The starting design was a 120-residue nanobody, modelled against an archaeal Peptidase S24/S26A/S26B/S26C domain-containing protein with its CDR2 lying alongside one of the target's strands.

The target sequence: MNPQRVQISGNSMWPTFPEGTLFTLETNPKEIKEHDLVLAIHPNSSDVKIVKRIQSINGEWVFVVGDNPDPLSSDDSHNFGPIHIDNILGICTPLME

The starting nanobody: QVQLVESGGGLVQAGGSLRLSCAASGFDFSPRSLGWYRQAPGKQRELVAAIYGKDVYIYADFVEGRFTISRGNAKNTVYLQMNSLSVEDTAVYYCATSDGTSRDGAFAYWGQGTQVTVSS

The two are predicted to dock like this:
Amino acid sequence: MNPQRVQISGNSMWPTFPEGTLFTLETNPKEIKEHDLVLAIHPNSSDVKIVKRIQSINGEWVFVVGDNPDPLSSDDSHNFGPIHIDNILGICTPLME
Amino acid sequence: QVQLVESGGGLVQAGGSLRLSCAASGFDFSPRSLGWYRQAPGKQRELVAAIYGKDVYIYADFVEGRFTISRGNAKNTVYLQMNSLSVEDTAVYYCATSDGTSRDGAFAYWGQGTQVTVSS
């Protein structure tokens, strides 16, 4: 069991996390909260993973968003609606330093 | 039929570099997940690096910034650039892709593998 690093490309998390930012991944988190940064499965393309921020949680459904204010920059819950919590693969923490 | 053919392996001195290539055919070019795995003798096969769609790259911790996965300019090609190689990197390296339906991210199709041997 090796820990993993996640690297993002594109601008969906700009300005908070620019292209190329590295994260460590906590898999199987015991709980998730609003504002957590998460690695998730895209609900319409199980082959695709996304890194987004939790905006809200309602029951087992999670609304995820990119940090970029430009709506064309992020394919997130504004496009596909909330995702089921089973699609959340882990919590991403930016690598310090 | 999905086919994956690796190339670029070989013998290299410690500290050296290799670039592995994988030619893929028989699947939609769309953002299929692509990855590289390795297996050393007596060890379990382990993830080295993967691309999930366009925007998310995952690397094993042991990569330590030394390897880079990328899609080629040619359609259906994926590369693994390996720098600063050490003896611990000696393994058979496999190219893999998803079948487009797995929700757990498991790769379903595998190449035959290419041997990388790092001498001290």
């Amino acid at each position: 069991m090796n820990p993993q690093r996640v690297q993002i490309s594109g601008n969906s998390m700009w300005p908070t996390f620019p292209e190329g930012t590295l994260f460590t991944l906590e898999t199987n988190p015991k709980e998730i909260k609003e504002h957590d940064l998460v690695l998730a499965i895209h609900p319409n393309s199980s082959d695709v993973k996304i890194v987004k921020r939790i905006q809200s949680i309602n029951g087992e459904w999670v609304f995820v968003v990119g940090d970029n204010p430009d709506p064309l920059s992020s394919d997130d819950s504004h496009n596909f609606g909330p995702i089921h919590i089973d699609n959340i693969l882990g919590i991403c923490t930016p690598l310090m330093e | 039929q999905v086919q994956l053919v690796e190339s670029g392996g070989g013998l290299v001195q410690a500290g050296g570099s290799l670039r592995l290539s994988c030619a893929a055919s028989g699947f939609d070019f769309s953002p299929r997940s692509l990855g590289w795995y390795r297996q050393a003798p007596g060890k379990q096969r382990e993830l080295v690096a993967a691309i999930y769609g366009k925007d998310v790259y995952i690397y094993a911790d042991f990569v330590e910034g030394r390897f880079t996965i990328s899609r080629g300019n040619a359609k259906n090609t994926v590369y693994l650039q390996m720098n600063s190689l050490s003896v611990e990197d000696t393994a058979v390296y496999y190219c893999a892709t998803s079948d487009g339906t797995s929700r757990d991210g498991a790769f379903a199709y595998w190449g035959q593998g290419t041997q990388v041997t790092v001498s001290s």

Nanobody residues are numbered sequentially along the chain. The binder's Asp55, Tyr57, Tyr59 and Asp61 paired backbone to backbone with the target's Ser9, Gln7, Arg5 and Pro3. Binder Tyr52 and Val56 rested against target Lys49, while CDR1 and CDR3 hydrogen-bonded to a target loop at Ser46 and Asp47. Every structure here was predicted, and each substitution's effect was judged from the computed interface rather than measured.

In the first round, Lys54Pro in CDR2 outperformed the starting design in silico. The lysine had only brushed target Ser9, and the proline was similarly peripheral, near Ser9 and Val48. Its neighbours changed more: binder Tyr52 gained a backbone hydrogen bond with target Lys49, and Val56 reached target Leu39. Proline restricts the backbone, so it may have held this turn in a shape suited to pairing. This variant became the template, the design on which further substitutions were made.

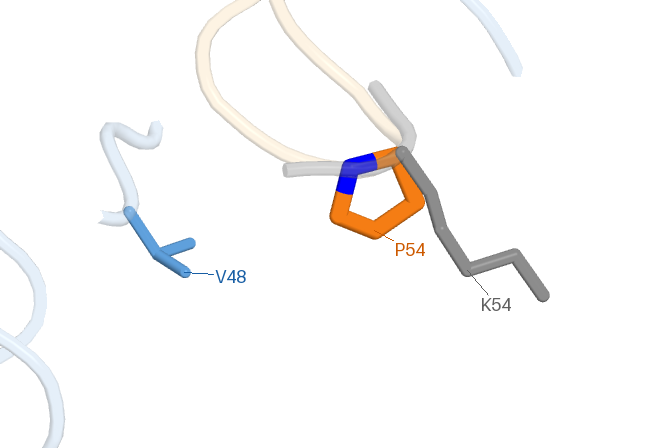
Lys54Pro beside target Val48, with the old side chain in gray, the new one in orange and the target in blue. Only one of the repeated predictions is pictured each time, with dashes for its possible hydrogen bonds; the discussion ignores those that don't recur across predictions.

Round two, Arg103Gly in CDR3, performed about the same as the template and was set aside. The arginine had lain against target Ile41 and hydrogen-bonded to Asn87, whereas glycine only grazed Ile41 and Ser46. Those arginine contacts apparently contributed little.

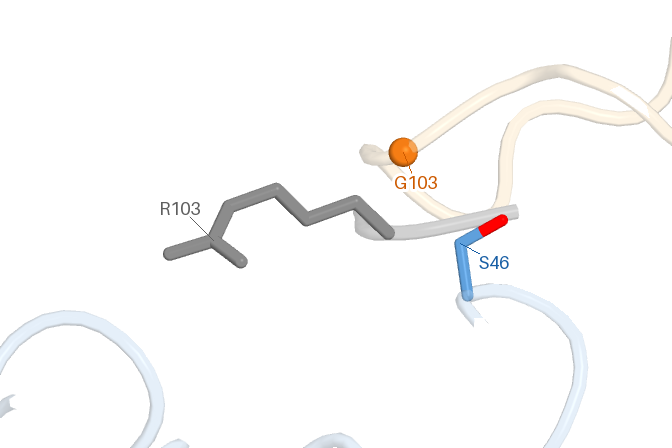
Arg103Gly near target Ser46, with the old binder laid onto the new pose.

Arg103Leu, in round three, also came out level, leaving the template unchanged. Leucine traded the arginine's contacts for a backbone hydrogen bond to target Ser46. Elsewhere, binder Arg32 and Ser98 settled against target Val48 and Asp47, while Ser33 lost some of its hydrogen bonding to Asp47. The contacts had shifted without a clear predicted benefit.

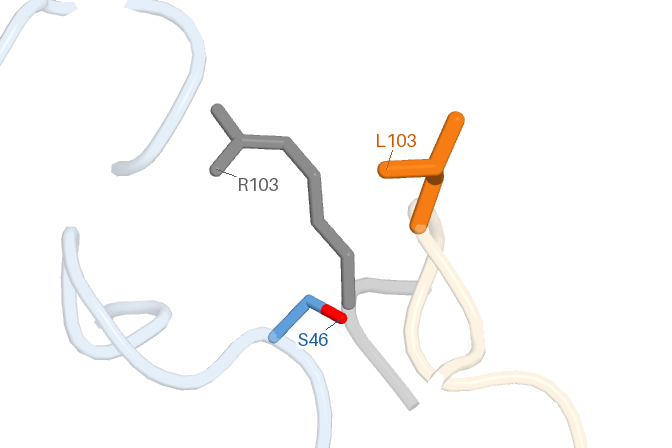
Arg103Leu near target Ser46, with the old binder superimposed on the new pose.

Round four tried Val56Trp in CDR2, which underperformed by a wide margin in silico. Valine had nestled against target Leu39, Lys49 and Ile50, and with tryptophan the binder could not be placed reliably. A likely reading is that the indole was too bulky for a spot where the two chains ran close together.

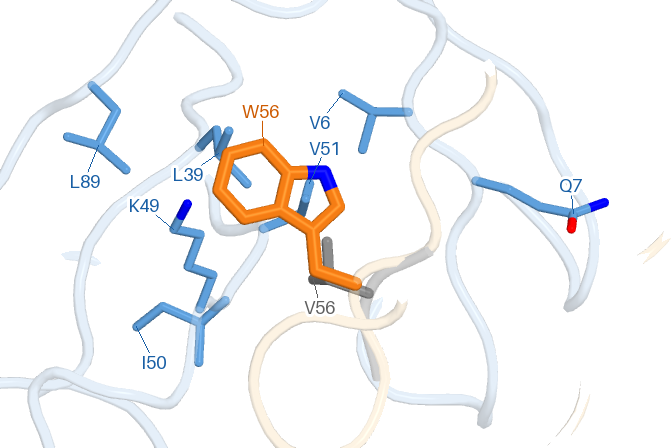
Val56Trp laid onto the earlier pose, among target residues including Leu39, Lys49 and Ile50.

In round five, Ser33Ala in CDR1 outperformed the template in silico. Serine had been hydrogen-bonded to target Asp47, and alanine kept only a faint contact there, while binder Ile58 gained contact with target Val6. Giving up hydrogen bonds need not be costly, since polar groups must shed water to form them, although the contacts alone did not explain the gain. Ala33 joined Pro54 in the template.

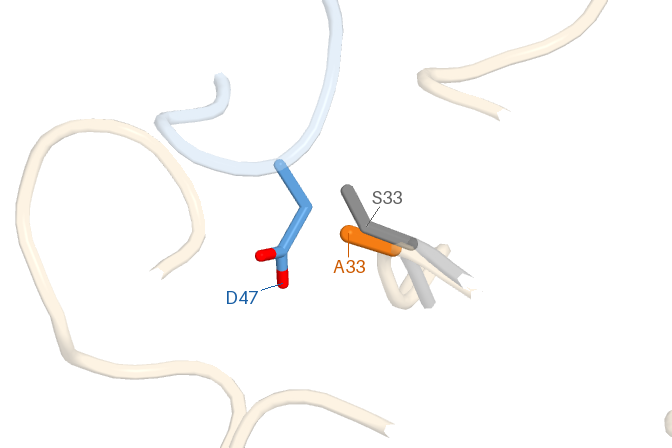
Ser33Ala beside target Asp47.

Tyr59Gln made no appreciable difference in round six and was not kept. Glutamine preserved the backbone hydrogen bond with target Arg5 but lost the tyrosine's contact with Gln7. This CDR2 position seemed to work mainly through its backbone.

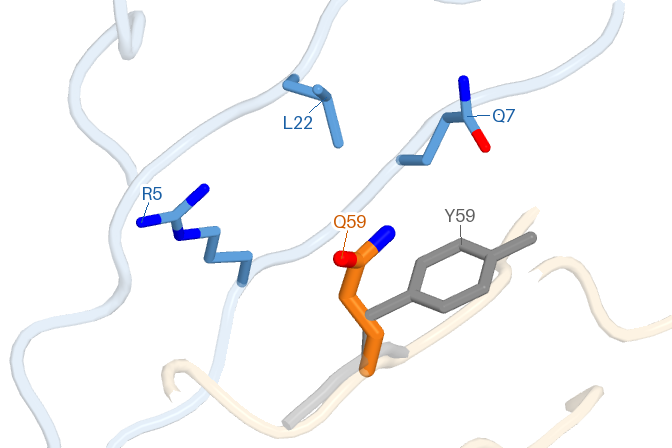
Tyr59Gln with target Arg5, Gln7 and Leu22.

Round seven brought Ala33Asn, and the variant underperformed heavily in silico. Both residues made only glancing contact with target Asp47, so the contacts offered no explanation. Since alanine had also beaten serine, the position may have favored a small, nonpolar side chain.

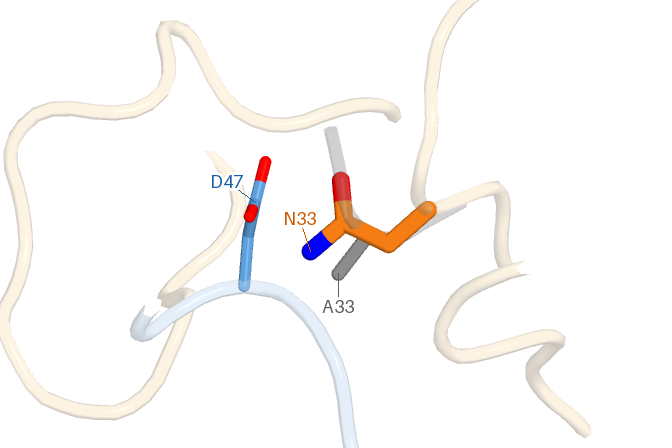
Ala33Asn beside target Asp47.

In round eight, Ile58Glu in CDR2 underperformed the template in silico. Isoleucine had rested against target Gln4 and Val6, and glutamate exchanged those contacts for a salt bridge with target Lys49. The charge pair presumably did not repay the lost packing and the cost of drawing a carboxylate out of water.

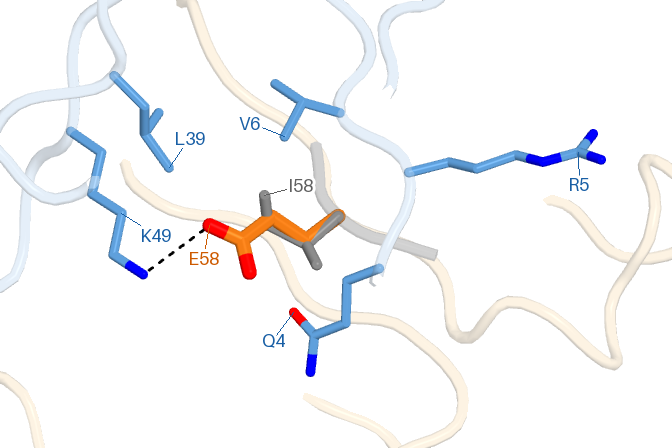
Ile58Glu among target Gln4, Arg5, Val6, Leu39 and Lys49.

Round nine repeated Arg103Gly, now with Ala33 present, and again it roughly matched the template. The hydrogen bond to target Asn87 gave way to one from the glycine backbone to target Ser46. Arginine stayed, though its side chain again looked dispensable.

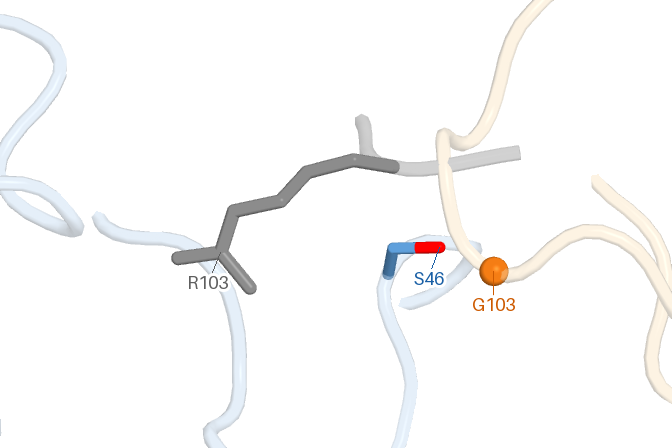
Arg103Gly and target Ser46, with the old binder overlaid on the new pose.

The double substitution Ile58His/Arg103Leu, in round ten, underperformed sharply in silico. In the template, Ile58 had met target Gln4 and Val6 and Arg103 had bonded to target Asn87, but the variant gave no dependable arrangement to compare. The earlier tolerance of Arg103Leu cast suspicion on the histidine, although this round could not separate the two.

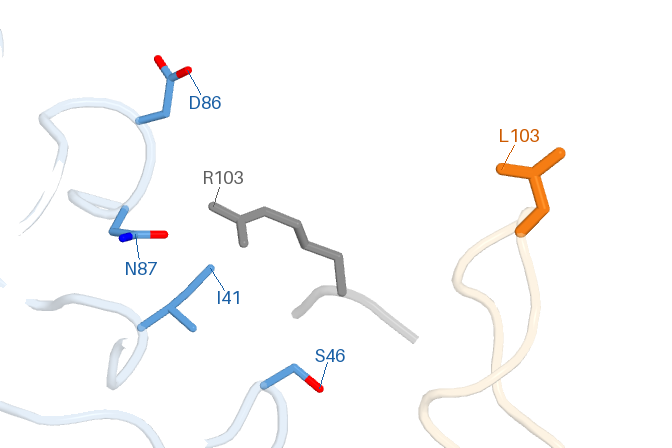
Arg103Leu laid onto the earlier pose, near target Ile41, Ser46, Asp86 and Asn87.

Round eleven tested Tyr52Asp in CDR2, which greatly underperformed in silico. Aspartate kept both the backbone hydrogen bond and the contact with target Lys49 and even added a salt bridge to it, while binder Asp55 moved against target Ser9. One interpretation is that an aromatic ring covered the lysine's long hydrocarbon stem in a way that a short, charged side chain could not.

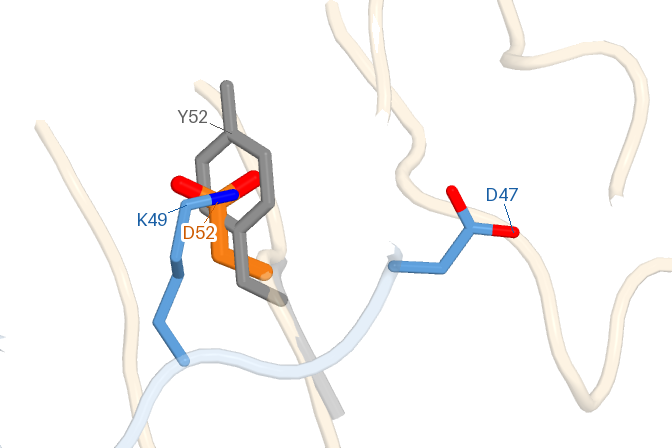
Tyr52Asp with target Asp47 and Lys49.

With Tyr52Ser in round twelve, the design again underperformed by a large margin in silico. Serine also held the backbone bond and the contact with target Lys49, and Asp55 again met target Ser9. However, binder Val56 lost target Leu39, and Ile58 lost target Val6. A charged and a neutral replacement had now both fared poorly, which pointed to the missing ring as the shared cause.

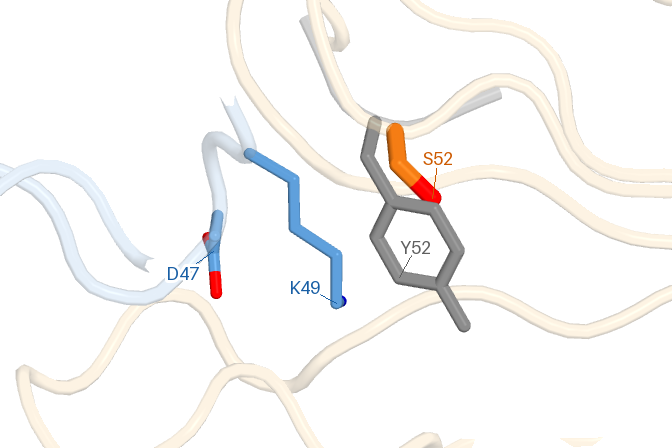
Tyr52Ser with target Asp47 and Lys49.

In round thirteen, Gly53Ala in CDR2 strongly underperformed the template in silico. Glycine had only skimmed target Asp47 and Val48, whereas alanine formed backbone hydrogen bonds with Asp47 and Lys49. Binder Ala33 also gained a backbone bond to target Asp47, and Asp55 a contact with target Ser9. In exchange, Tyr52 lost its backbone bond with target Lys49 and Val56 lost target Leu39, the very contacts that had arrived with Pro54. The added methyl group may have forced the turn into a less favorable shape.

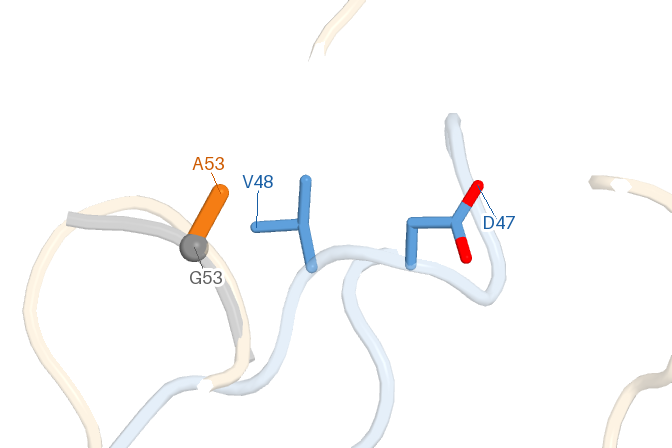
Gly53Ala beside target Asp47 and Val48.

Round fourteen introduced Pro31Thr/Tyr57Arg, and the pair outperformed the template in silico. In CDR1, proline had leaned on target Val48, while threonine only brushed Ser45 and Asp47. In CDR2, arginine kept the backbone pairing with target Gln7 and hydrogen-bonded to Ser9, against which tyrosine had simply rested. Binder Ala33 gained a backbone bond to target Asp47, and Ile58 lost target Val6. A polar partner for Ser9 or a more flexible CDR1 could have helped, but neither substitution was tried alone. Both were carried into the template.

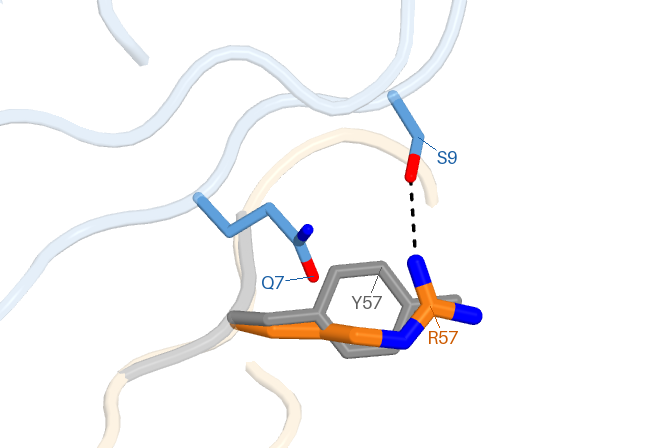
Tyr57Arg with target Gln7 and Ser9.

Ile58His on its own, in round fifteen, underperformed severely in silico. Histidine stayed against target Gln4, as isoleucine had, and added a hydrogen bond to it. Yet binder Asp61 lost its salt bridge with target Arg5, and Ala33 its backbone bond to target Asp47. This suggested that histidine could have accounted for the drop in round ten.

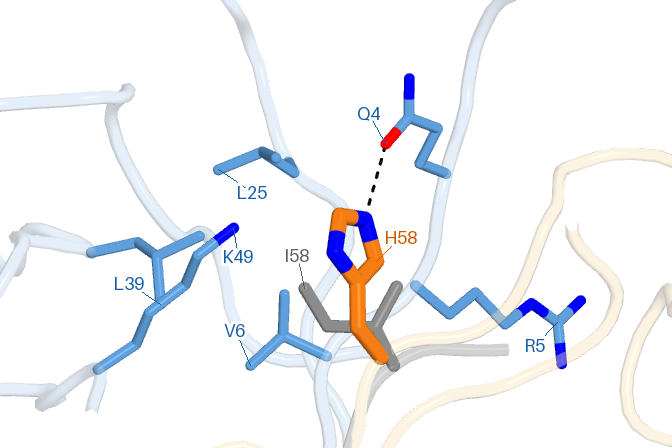
Ile58His among target residues including Gln4, Arg5, Val6 and Lys49.

In round sixteen, Ile58Tyr likewise underperformed by a long way in silico. Tyrosine lay against target Gln4 and hydrogen-bonded to it, and binder Glu64 reached target Asn2. Meanwhile Tyr59 lost its contact with target Gln7, and Asp61 lost both its backbone bond with target Pro3 and its salt bridge with Arg5. Either ring at position 58 seemed to gain a local bond at the expense of contacts farther along the strand.

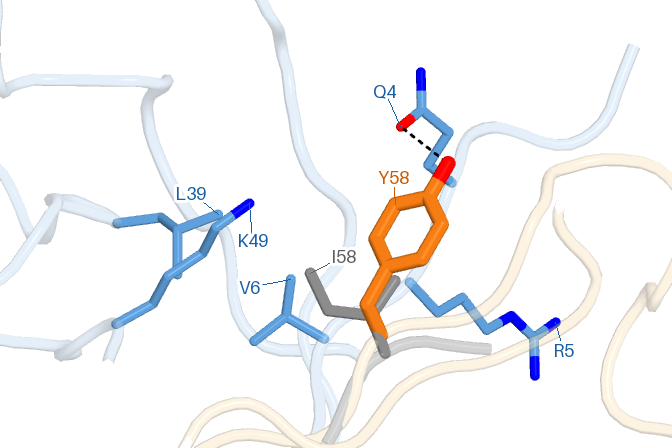
Ile58Tyr among target Gln4, Arg5, Val6, Leu39 and Lys49.

The best design overall was therefore the template from round fourteen, carrying Pro31Thr/Ser33Ala/Lys54Pro/Tyr57Arg. It far outperformed the starting design in silico, and its interface was predicted with confidence.

Its sequence: QVQLVESGGGLVQAGGSLRLSCAASGFDFSTRALGWYRQAPGKQRELVAAIYGPDVRIYADFVEGRFTISRGNAKNTVYLQMNSLSVEDTAVYYCATSDGTSRDGAFAYWGQGTQVTVSS

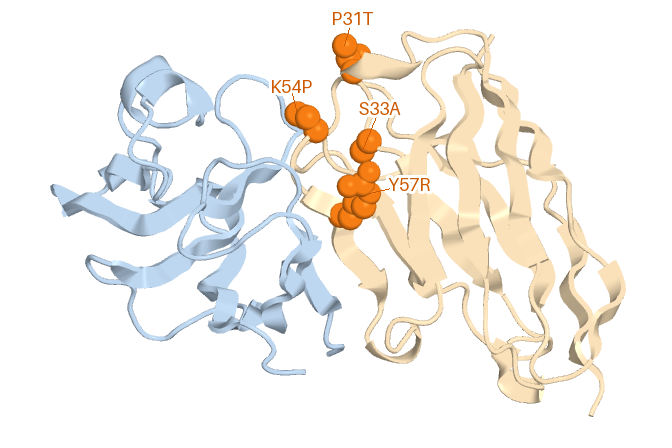
The whole final complex, with the target in pale blue, the binder in pale orange and the side chains that differ from the start as orange spheres.

Taken together, the predictions favored a binder that paired its backbone with the target from Pro3 to Ser9, through binder positions 55, 57, 59 and 61, with Asp61 also bridging to target Arg5. Beside that pairing, they favored aromatic Tyr52 against target Lys49, compact Val56 against target Leu39, Lys49 and Ile50, and aliphatic Ile58 against target Gln4. The CDR2 turn did best with Gly53 and Pro54, and a small alanine suited position 33, facing the target loop that binder Ser98 and Ser102 also held. Thr31 and Arg57 were favored as a pair, while positions 59 and 103 tolerated the replacements tried singly.

The predictions argued against tryptophan at binder position 56, rings or a negative charge at 58, short polar residues at 52, asparagine at 33 and even a methyl group at 53. Several of those variants gained a hydrogen bond or salt bridge and still fell behind, so on this target the modelled binding appeared to depend more on side-chain fit and backbone shape than on added polar contacts.